# Shaping an antibody Fv against a HypC-family chaperone

The target is a small bacterial chaperone of the HypC/HybG/HupF family, whose members help assemble hydrogenases. The site spans several strands and their adjoining loops, combining a hydrophobic patch with a more polar, asparagine-rich stretch.

Target sequence: MCLAVPMRLIKFEGVNGIAEIDGVKRNVNLSFIENPEIGDYLIIHAGFAIQKLDEKEAMENIRLIKEMWEMQ

Starting Fv: VH: QVQLVQSGAEVKKPGSSVKVSCKASGYTFSTSVISWVRQAPGQGLEYLGIIFIIRDTLNYNEKFKGRVTITADKSTSTAYMELSSLRSEDTAVYYCARPEEDDEDGELGLLVWGQGTMVTVSS VL: DVVMTQSPLSLPVTLGQPASISCRSSQSVQNFDGTNQLYWFQQRPGQSPRRLIYKASNRDSGVPDRFSGSGSGTDFTLKISRVEAEDVGVYYCMQLFFLPITFGQGTKLEIK

Structure prediction before any mutation:
């Protein structure tokens, strides 16, 4: 299963960022993201933001991931 | 046991291209990361590029951006690096490398290395 | 590009004596949480590089405890408490905080 948890960018300085989902915060490196903005939804892998998702796509990914955890 | 096995040595003429393969085993390739690094004889290590296979996200060292192409084939668990318009300065050992299998620690630091592929560019 | 500067570039050491290698980055490689994206590698003659240390101070499995890493931000050190014959090779630091990934020039460790 190749799902990555989207997180929302809440703070950044240069490539050094902080992203959040459900109150959980993580450091994120933004080197791969062009023109990052607060509120961007990011796919994070190994501490790097590797893709920006639009809000609809992010919410659907979050929903699917939560469904998978509940099916455990 | 995690392994990265690269294709064999190649001798190439200037102006041609080379494509080096890196076959992975012993871990989940589709969610992995492969970095490519080279080392000219008697010289240090030089980054070429990286692929995040899960989303096909790429970064190339700008020094090589027009000449390096990195791809992955999930069905064969194989990553490829192609270097075009070869010059004598491209003579080097080319390595693929990857971080730890579990990416929750947030590190990409090249834990597992392939055996290297010698590419010699000569007239 | 972040420049990684190693010192010394050549390090002759007597067996059983300590060795110390410095690595300095032109910019901080530290995340907001204080972790450092700094790695150390050993390359024995004729071999692929082998990772020794990840995130500045964490020893990889199978790496002898005579190897230790320290430092933060821009200044990092790899130490070998007692050099053994098998430690001969070239040592590289690497930063992975900025793209492109960059390496130090290498430090050649030799037994004198």
């Amino acid at each position: 299963m190749c799902l990555a948890v989207p997180m929302r960018l809440i703070k950044f300085e240069g490539v050094n960022g902080i992203a959040e989902i459900d109150g959980v915060k993580r450091n994120v490196n933004l080197s791969f993201i062009e023109n990052p903005e607060i509120g961007d939804y990011l796919i994070i892998h190994a501490g790097f933001a590797i893709q920006k998702l639009d809000e609809k796509e992010a919410m659907e990914n979050i929903r699917l991931i939560k469904e998978m955890w509940e099916m455990q | 046991q995690v392994q990265l096995v690269q294709s064999g040595a190649e001798v190439k003429k200037p102006g041609s291209s080379v494509k080096v393969s890196c076959k992975a085993s012993g871990y989940t390739f589709s969610t992995s990361v492969i970095s490519w690094v080279r080392q000219a004889p008697g010289q240090g290590l030089e980054y070429l590029g990286i692929i995040f296979i899960i989303r096909d996200t790429l970064n190339y060292n700008e020094k090589f951006k027009g000449r390096v192409t990195i791809t992955a084939d999930k069905s064969t668990s194989t990553a490829y690096m192609e270097l075009s318009s070869l010059r004598s300065e491209d003579t080097a050992v080319y390595y693929c490398a990857r971080p730890e299998e579990d990416d929750e620690d947030g590190e990409l630091g090249l834990l597992v290395w392939g055996q290297g592929t010698m590419v010699t560019v000569s007239s | 590009d972040v420049v990684m500067t190693q010192s010394p570039l050549s390090l002759p050491v007597t067996l059983g004596q300590p060795a110390s290698i410095s690595c300095r980055s032109s910019q901080s490689v530290q995340n907001f949480d204080g972790t450092n994206q700094l790695y150390w590698f050993q390359q024995r003659p004729g071999q692929s590089p082998r990772r020794l240390i990840y995130k500045a101070s964490n020893r990889d499995s199978g790496v002898p405890d005579r190897f230790s890493g320290s430092g933060s931000g821009t200044d990092f050190t790899l130490k070998i408490s007692r050099v053994e014959a098998e430690d001969v090779g070239v040592y590289y630091c690497m930063q992975l905080f900025f793209l492109p990934i960059t390496f130090g020039q290498g430090t050649k460790l030799e037994i004198k």

None of these binders has been made or tested, and all structures and outcomes are computed. Numbering is sequential along each chain. Antibody residues carry a VH or VL prefix, and residues without one belong to the target.

At the start, CDR-H2 rests against Phe32, His45 and Ile50, while CDR-H3 meets Ala46 and Phe48. CDR-L1 and CDR-L3 cover the region around Val15, Asn16, Asn27 and Asn29. Each variant is built on the running best, initially the starting Fv, and compared with it.

## CDR-H2 and the hydrophobic patch

What does VH R55L + VH T57V do?

Prediction: The pair is predicted to be neutral. VH Leu55 keeps the arginine's contacts with Ile43 and Ile50 but trades its hydrogen bond to Gln51 for simple packing. VH Val57, similar in shape to threonine, still meets Phe32 and Ile50. The starting Fv remains the running best.

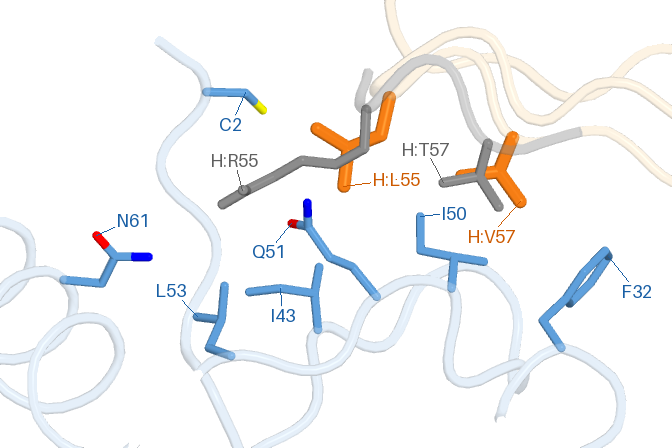
VH R55L + VH T57V near Phe32, Ile43, Ile50 and Gln51, with old side chains gray, new ones orange and target residues blue. The close-ups each come from a single predicted structure, whose polar contacts are dashed; only those that persist from model to model count as bonds in the text.

How does VH R55L + VL L96D fare?

Prediction: Computed binding goes up, and both mutations are carried forward. VH Leu55 lies against Ile50 and Gln51, while VL Asp96 largely gives up the leucine's contact with Phe48. Elsewhere, VH Ile54 reaches His45 and VL Asn31 reaches Asn27, although CDR-L1 loses backbone hydrogen bonds to Asn16. The previous result hints that VL L96D matters, but neither mutation is tried alone.

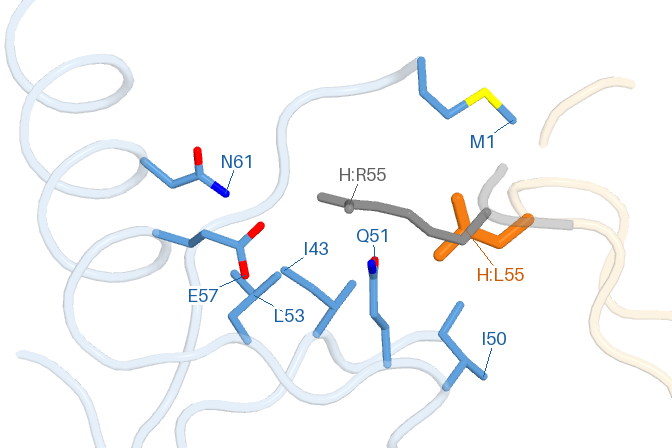
VH R55L beside Ile43, Ile50 and Gln51.

What about VH I54L + VH L55Q?

Prediction: This variant is a poorer predicted binder and is set aside. VH Leu54 loses the isoleucine's contact with His45, and VH Gln55 keeps Ile50 but not Gln51. Altered branching at one position and added polarity at the next may loosen the fit.

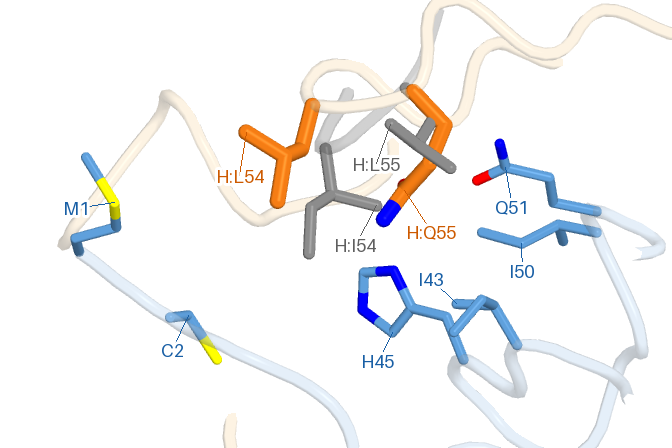
VH I54L + VH L55Q with His45, Ile50 and Gln51.

## The light-chain loops and their heavy-chain partners

What follows from VL D33N + VL L99Q?

Prediction: The pair is predicted to strengthen binding and joins the running best. VL Leu99 lies against Phe32 and Phe48, whereas the glutamine meets Phe32 and hydrogen-bonds to Ser31. Its methylenes and amide tip plausibly suit this boundary between nonpolar and polar surface. VH Ile50 and VH Leu108 also gain contact with Phe32, while VL Asn33 loses the aspartate's hydrogen bond to Asn27.

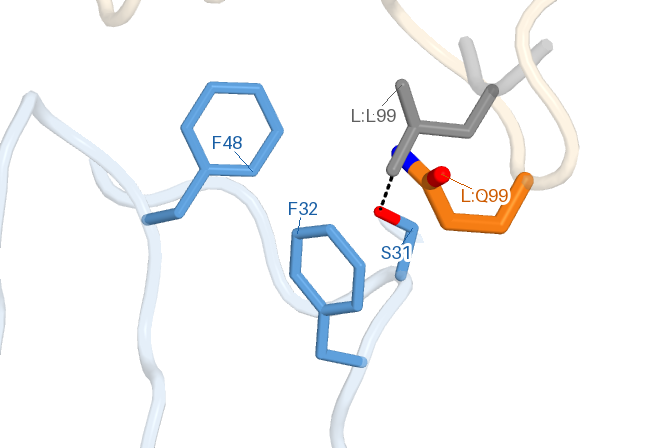
VL L99Q beside Ser31, Phe32 and Phe48.

How does VH S30F + VL N33Y compare?

Prediction: Computed binding is about the same, so neither mutation is kept. VH position 30 has no lasting target contact as either residue. VL Tyr33 settles against Ile18 and Asn27, but VL Gln99 loses its hydrogen bond to Ser31, which may offset the added packing.

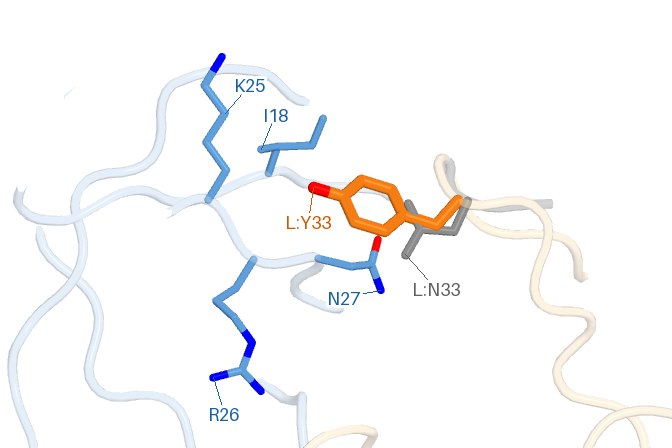
VL N33Y near Ile18 and Asn27.

What happens with VH T57P + VL N31R?

Prediction: The predicted effect is negative, and the running best stands. VH Pro57 gives up the threonine's contact with Ile50, and its ring may constrain the backbone unfavorably. VL Arg31, despite its length, only grazes Asn16 and Asn27, as the asparagine does.

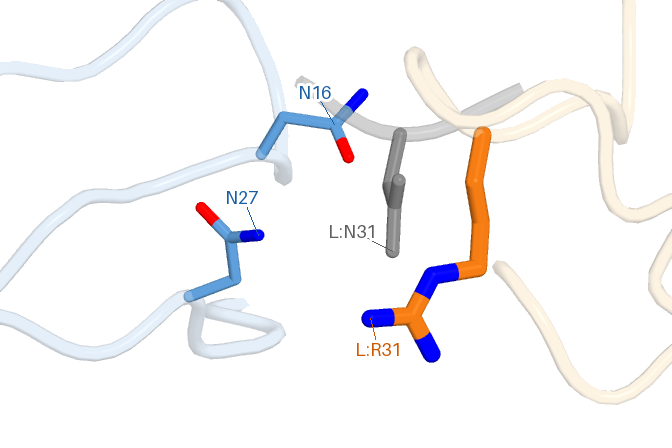
VL N31R with Asn16 and Asn27.

Where does VH T31I + VL F98L land?

Prediction: Computed binding goes down, and the pair is dropped. The local contacts do not explain why: VH Ile31 retains the backbone hydrogen bond to His45, and VL Leu98 still touches Val15. Farther away, VH Leu55 loses Ile50 and Gln51, so the cost may be indirect.

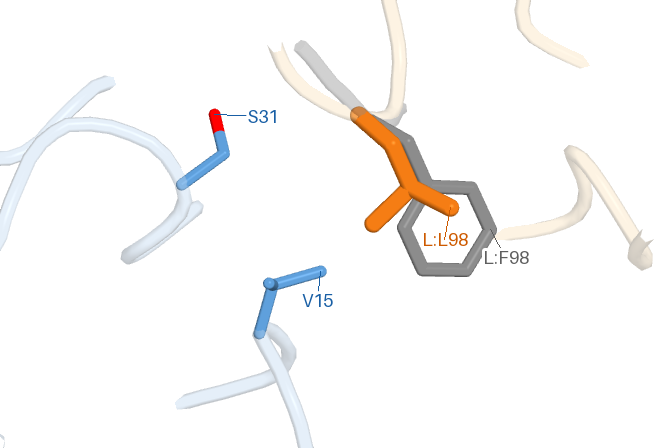
VL F98L near Val15 and Ser31.

## Around Ser31 and Phe32

What is the effect of VH L55R + VL Q99L?

Prediction: Restoring these starting residues is predicted to weaken binding greatly, so the running best holds. VH Arg55 regains its hydrogen bond to Gln51, while VL Leu99 picks up Phe48 but cannot hydrogen-bond to Ser31 through its side chain. VH Ile50 and VH Leu108 come away from Phe32. The result supports VH Leu55 and VL Gln99 as a pair without separating their contributions.

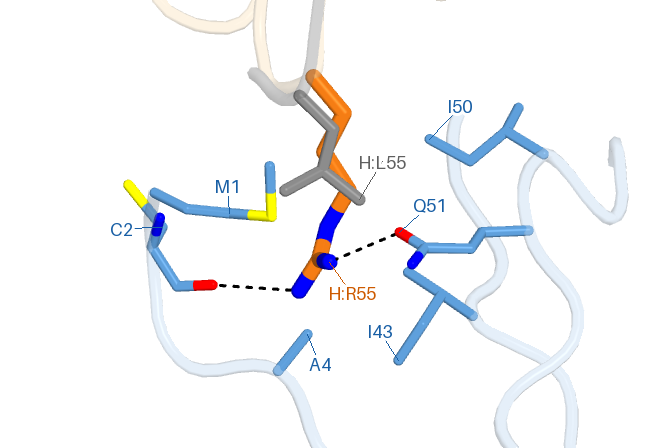
VH L55R beside Ile43, Ile50 and Gln51.

What does VH E104K + VH L108Y bring?

Prediction: It is predicted to be strongly deleterious and is discarded. VH Tyr108 hydrogen-bonds to Ser31 but abandons the leucine's contacts with Phe32 and Phe48, probably a poor exchange for hydrophobic burial. VH Lys104 reverses a charge at the periphery, brushing Ala46 and Gly47 instead of Asn27. CDR-H2 also loses contacts at His45 and Gln51.

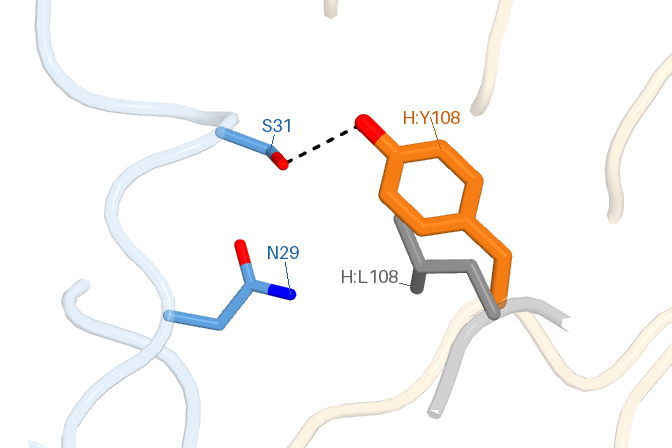
VH L108Y near Asn29 and Ser31, with the old binder laid onto the new pose.

## CDR-L3 at Val15 and Asn16

How does VH T57I + VL F97Y turn out?

Prediction: The result is a poorer predicted binder, which is not kept. VL Tyr97 preserves the phenylalanine's contacts and adds a hydrogen bond to Asn16. VH Ile57 extends from Ile50 to Gln51, but VH Leu55 loses both, suggesting that the neighbors compete for the same surface.

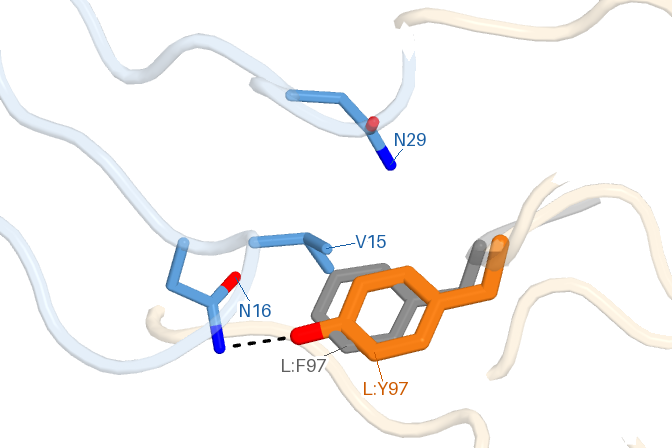
VL F97Y with Val15, Asn16 and Asn29.

And VH G106M + VL F97Y?

Prediction: This pair is also predicted to weaken binding and is left behind. Where glycine only skims the target, VH Met106 spreads across Asn27, Val28, Asn29, Gly47 and Phe48. VL Tyr97 again bonds to Asn16, and VH Leu55 again leaves Ile50 and Gln51. The shared tyrosine could be responsible, or each partner mutation could disturb the fit in its own way.

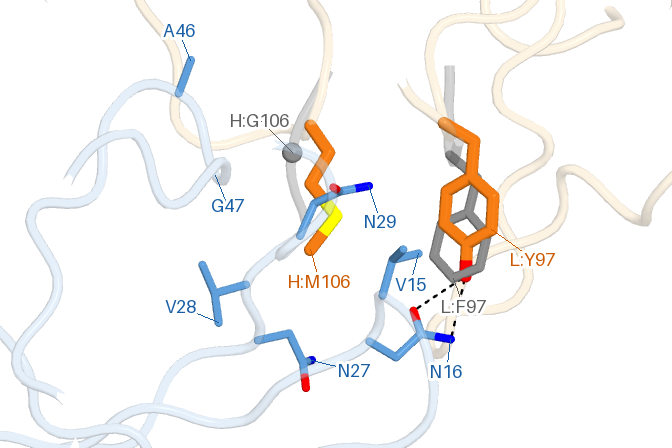
VH G106M + VL F97Y among Val15, Asn16, Asn27, Val28, Asn29 and Gly47.

What comes of VL N33H + VL F97M?

Prediction: The predicted effect is neutral, leaving the running best unchanged. VL His33 turns a glancing contact with Asn27 into packing and a hydrogen bond. VL Met97 loses Asn16 but keeps Val15 and the backbone hydrogen bond to Asn29. The gain and loss may cancel.

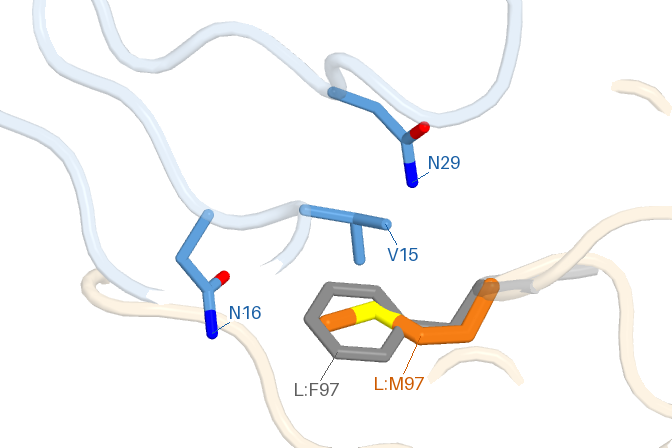
VL F97M with Val15, Asn16 and Asn29.

## From His45 across to Asn27

How does the interface respond to VH I54Y + VL Q37L?

Prediction: Computed binding falls sharply, and neither mutation is retained. VH Tyr54 leaves His45 and only brushes Leu3, perhaps because the ring is too bulky for the isoleucine's place. VL Leu37 loses the glutamine's faint contact with Phe48. Elsewhere, VH Leu55 parts from Gln51, and VL Gln99 no longer bonds to Ser31.

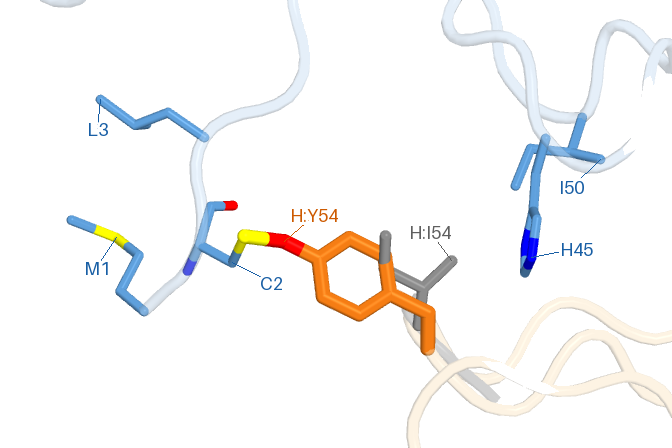
VH I54Y near Leu3, His45 and Ile50.

What does VH E104Q + VH E107I change?

Prediction: The predicted effect is strongly negative, and the running best stays. VH Gln104 remains peripheral, while VH Ile107 loses the glutamate's backbone-to-backbone hydrogen bond with Ala46. VH Gly106 takes over that bond, suggesting a shifted loop: a side chain can influence even a contact made by the backbone. VH Leu55 also loses Ile50 and Gln51, and VL Gln99 its bond to Ser31.

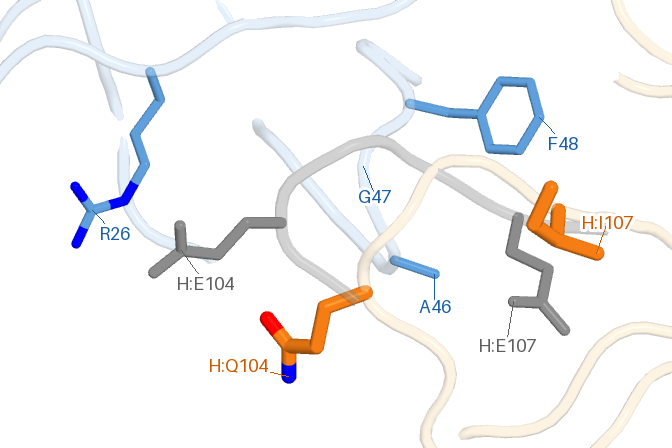
VH E104Q + VH E107I near Arg26, Ala46, Gly47 and Phe48.

How does VL N31Y + VL N33D fare?

Prediction: The pair is predicted to be beneficial and is carried forward. VL Tyr31 lies along Asn27, Val28 and Asn29, a strand the asparagine scarcely reaches, and VL Asp33 restores the hydrogen bond to Asn27. A broad ring beside a polar anchor may suit this strand well enough to outweigh VH Ile50 and VH Leu108 leaving Phe32.

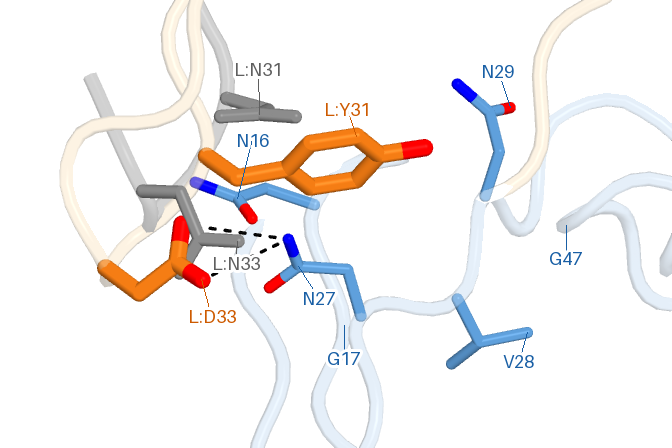
VL N31Y + VL N33D beside Asn16, Asn27, Val28 and Asn29.

## The whole interface

That last variant is the overall best and a far better predicted binder than the start. It carries VH R55L + VL N31Y + VL L96D + VL L99Q, with VL position 33 back at its starting aspartate.

Final Fv: VH: QVQLVQSGAEVKKPGSSVKVSCKASGYTFSTSVISWVRQAPGQGLEYLGIIFIILDTLNYNEKFKGRVTITADKSTSTAYMELSSLRSEDTAVYYCARPEEDDEDGELGLLVWGQGTMVTVSS VL: DVVMTQSPLSLPVTLGQPASISCRSSQSVQYFDGTNQLYWFQQRPGQSPRRLIYKASNRDSGVPDRFSGSGSGTDFTLKISRVEAEDVGVYYCMQDFFQPITFGQGTKLEIK

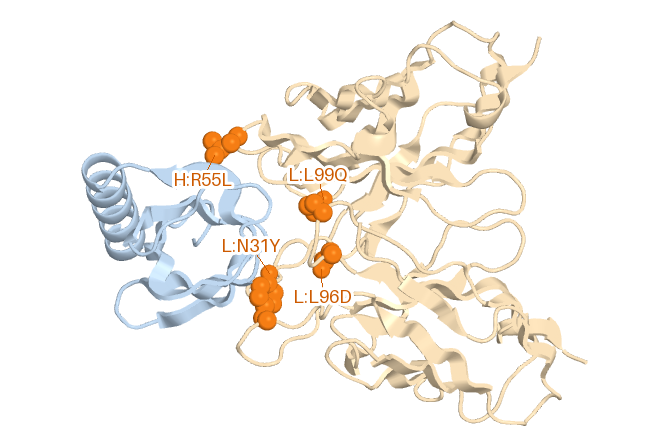
The final complex, with the target pale blue, the binder pale orange and side chains that differ from the start as orange spheres.

## What this target wants from a binder

On the hydrophobic patch, the predictions favor medium-sized aliphatic side chains: VH Ile54 at His45, VH Leu55 at Ile50 and Gln51, and VH Leu108 at Phe48. They accompany VH Phe52, never varied here, whose ring meets Phe32, His45, Phe48 and Ile50. Polar residues are favored at the rim, with VL Gln99 against Ser31 and Phe32, and aspartate at VL position 96, although contacts do not explain the latter.

On the polar side, the favored arrangement uses aromatic rings: VL Tyr31 along Asn27 to Asn29, VL Phe32 over the strands around Glu13 and Ile18, and VL Phe97 and VL Phe98 at Val15. VL Asp33 bonds to Asn27, though that position appears tolerant. Backbone hydrogen bonds to Asn16, Asn29, His45 and Ala46 complete the modelled interface.

The predictions most strongly disfavor variants that put tyrosine at VH position 54 or 108, replace VH Glu104 and VH Glu107, or return to VH Arg55 with VL Leu99. Because mutations come in pairs, blame for any single one is an inference. Most poorer variants also loosen the contact of VH position 55 with Ile50 or Gln51, so the predictions favor adding contacts only where that packing survives.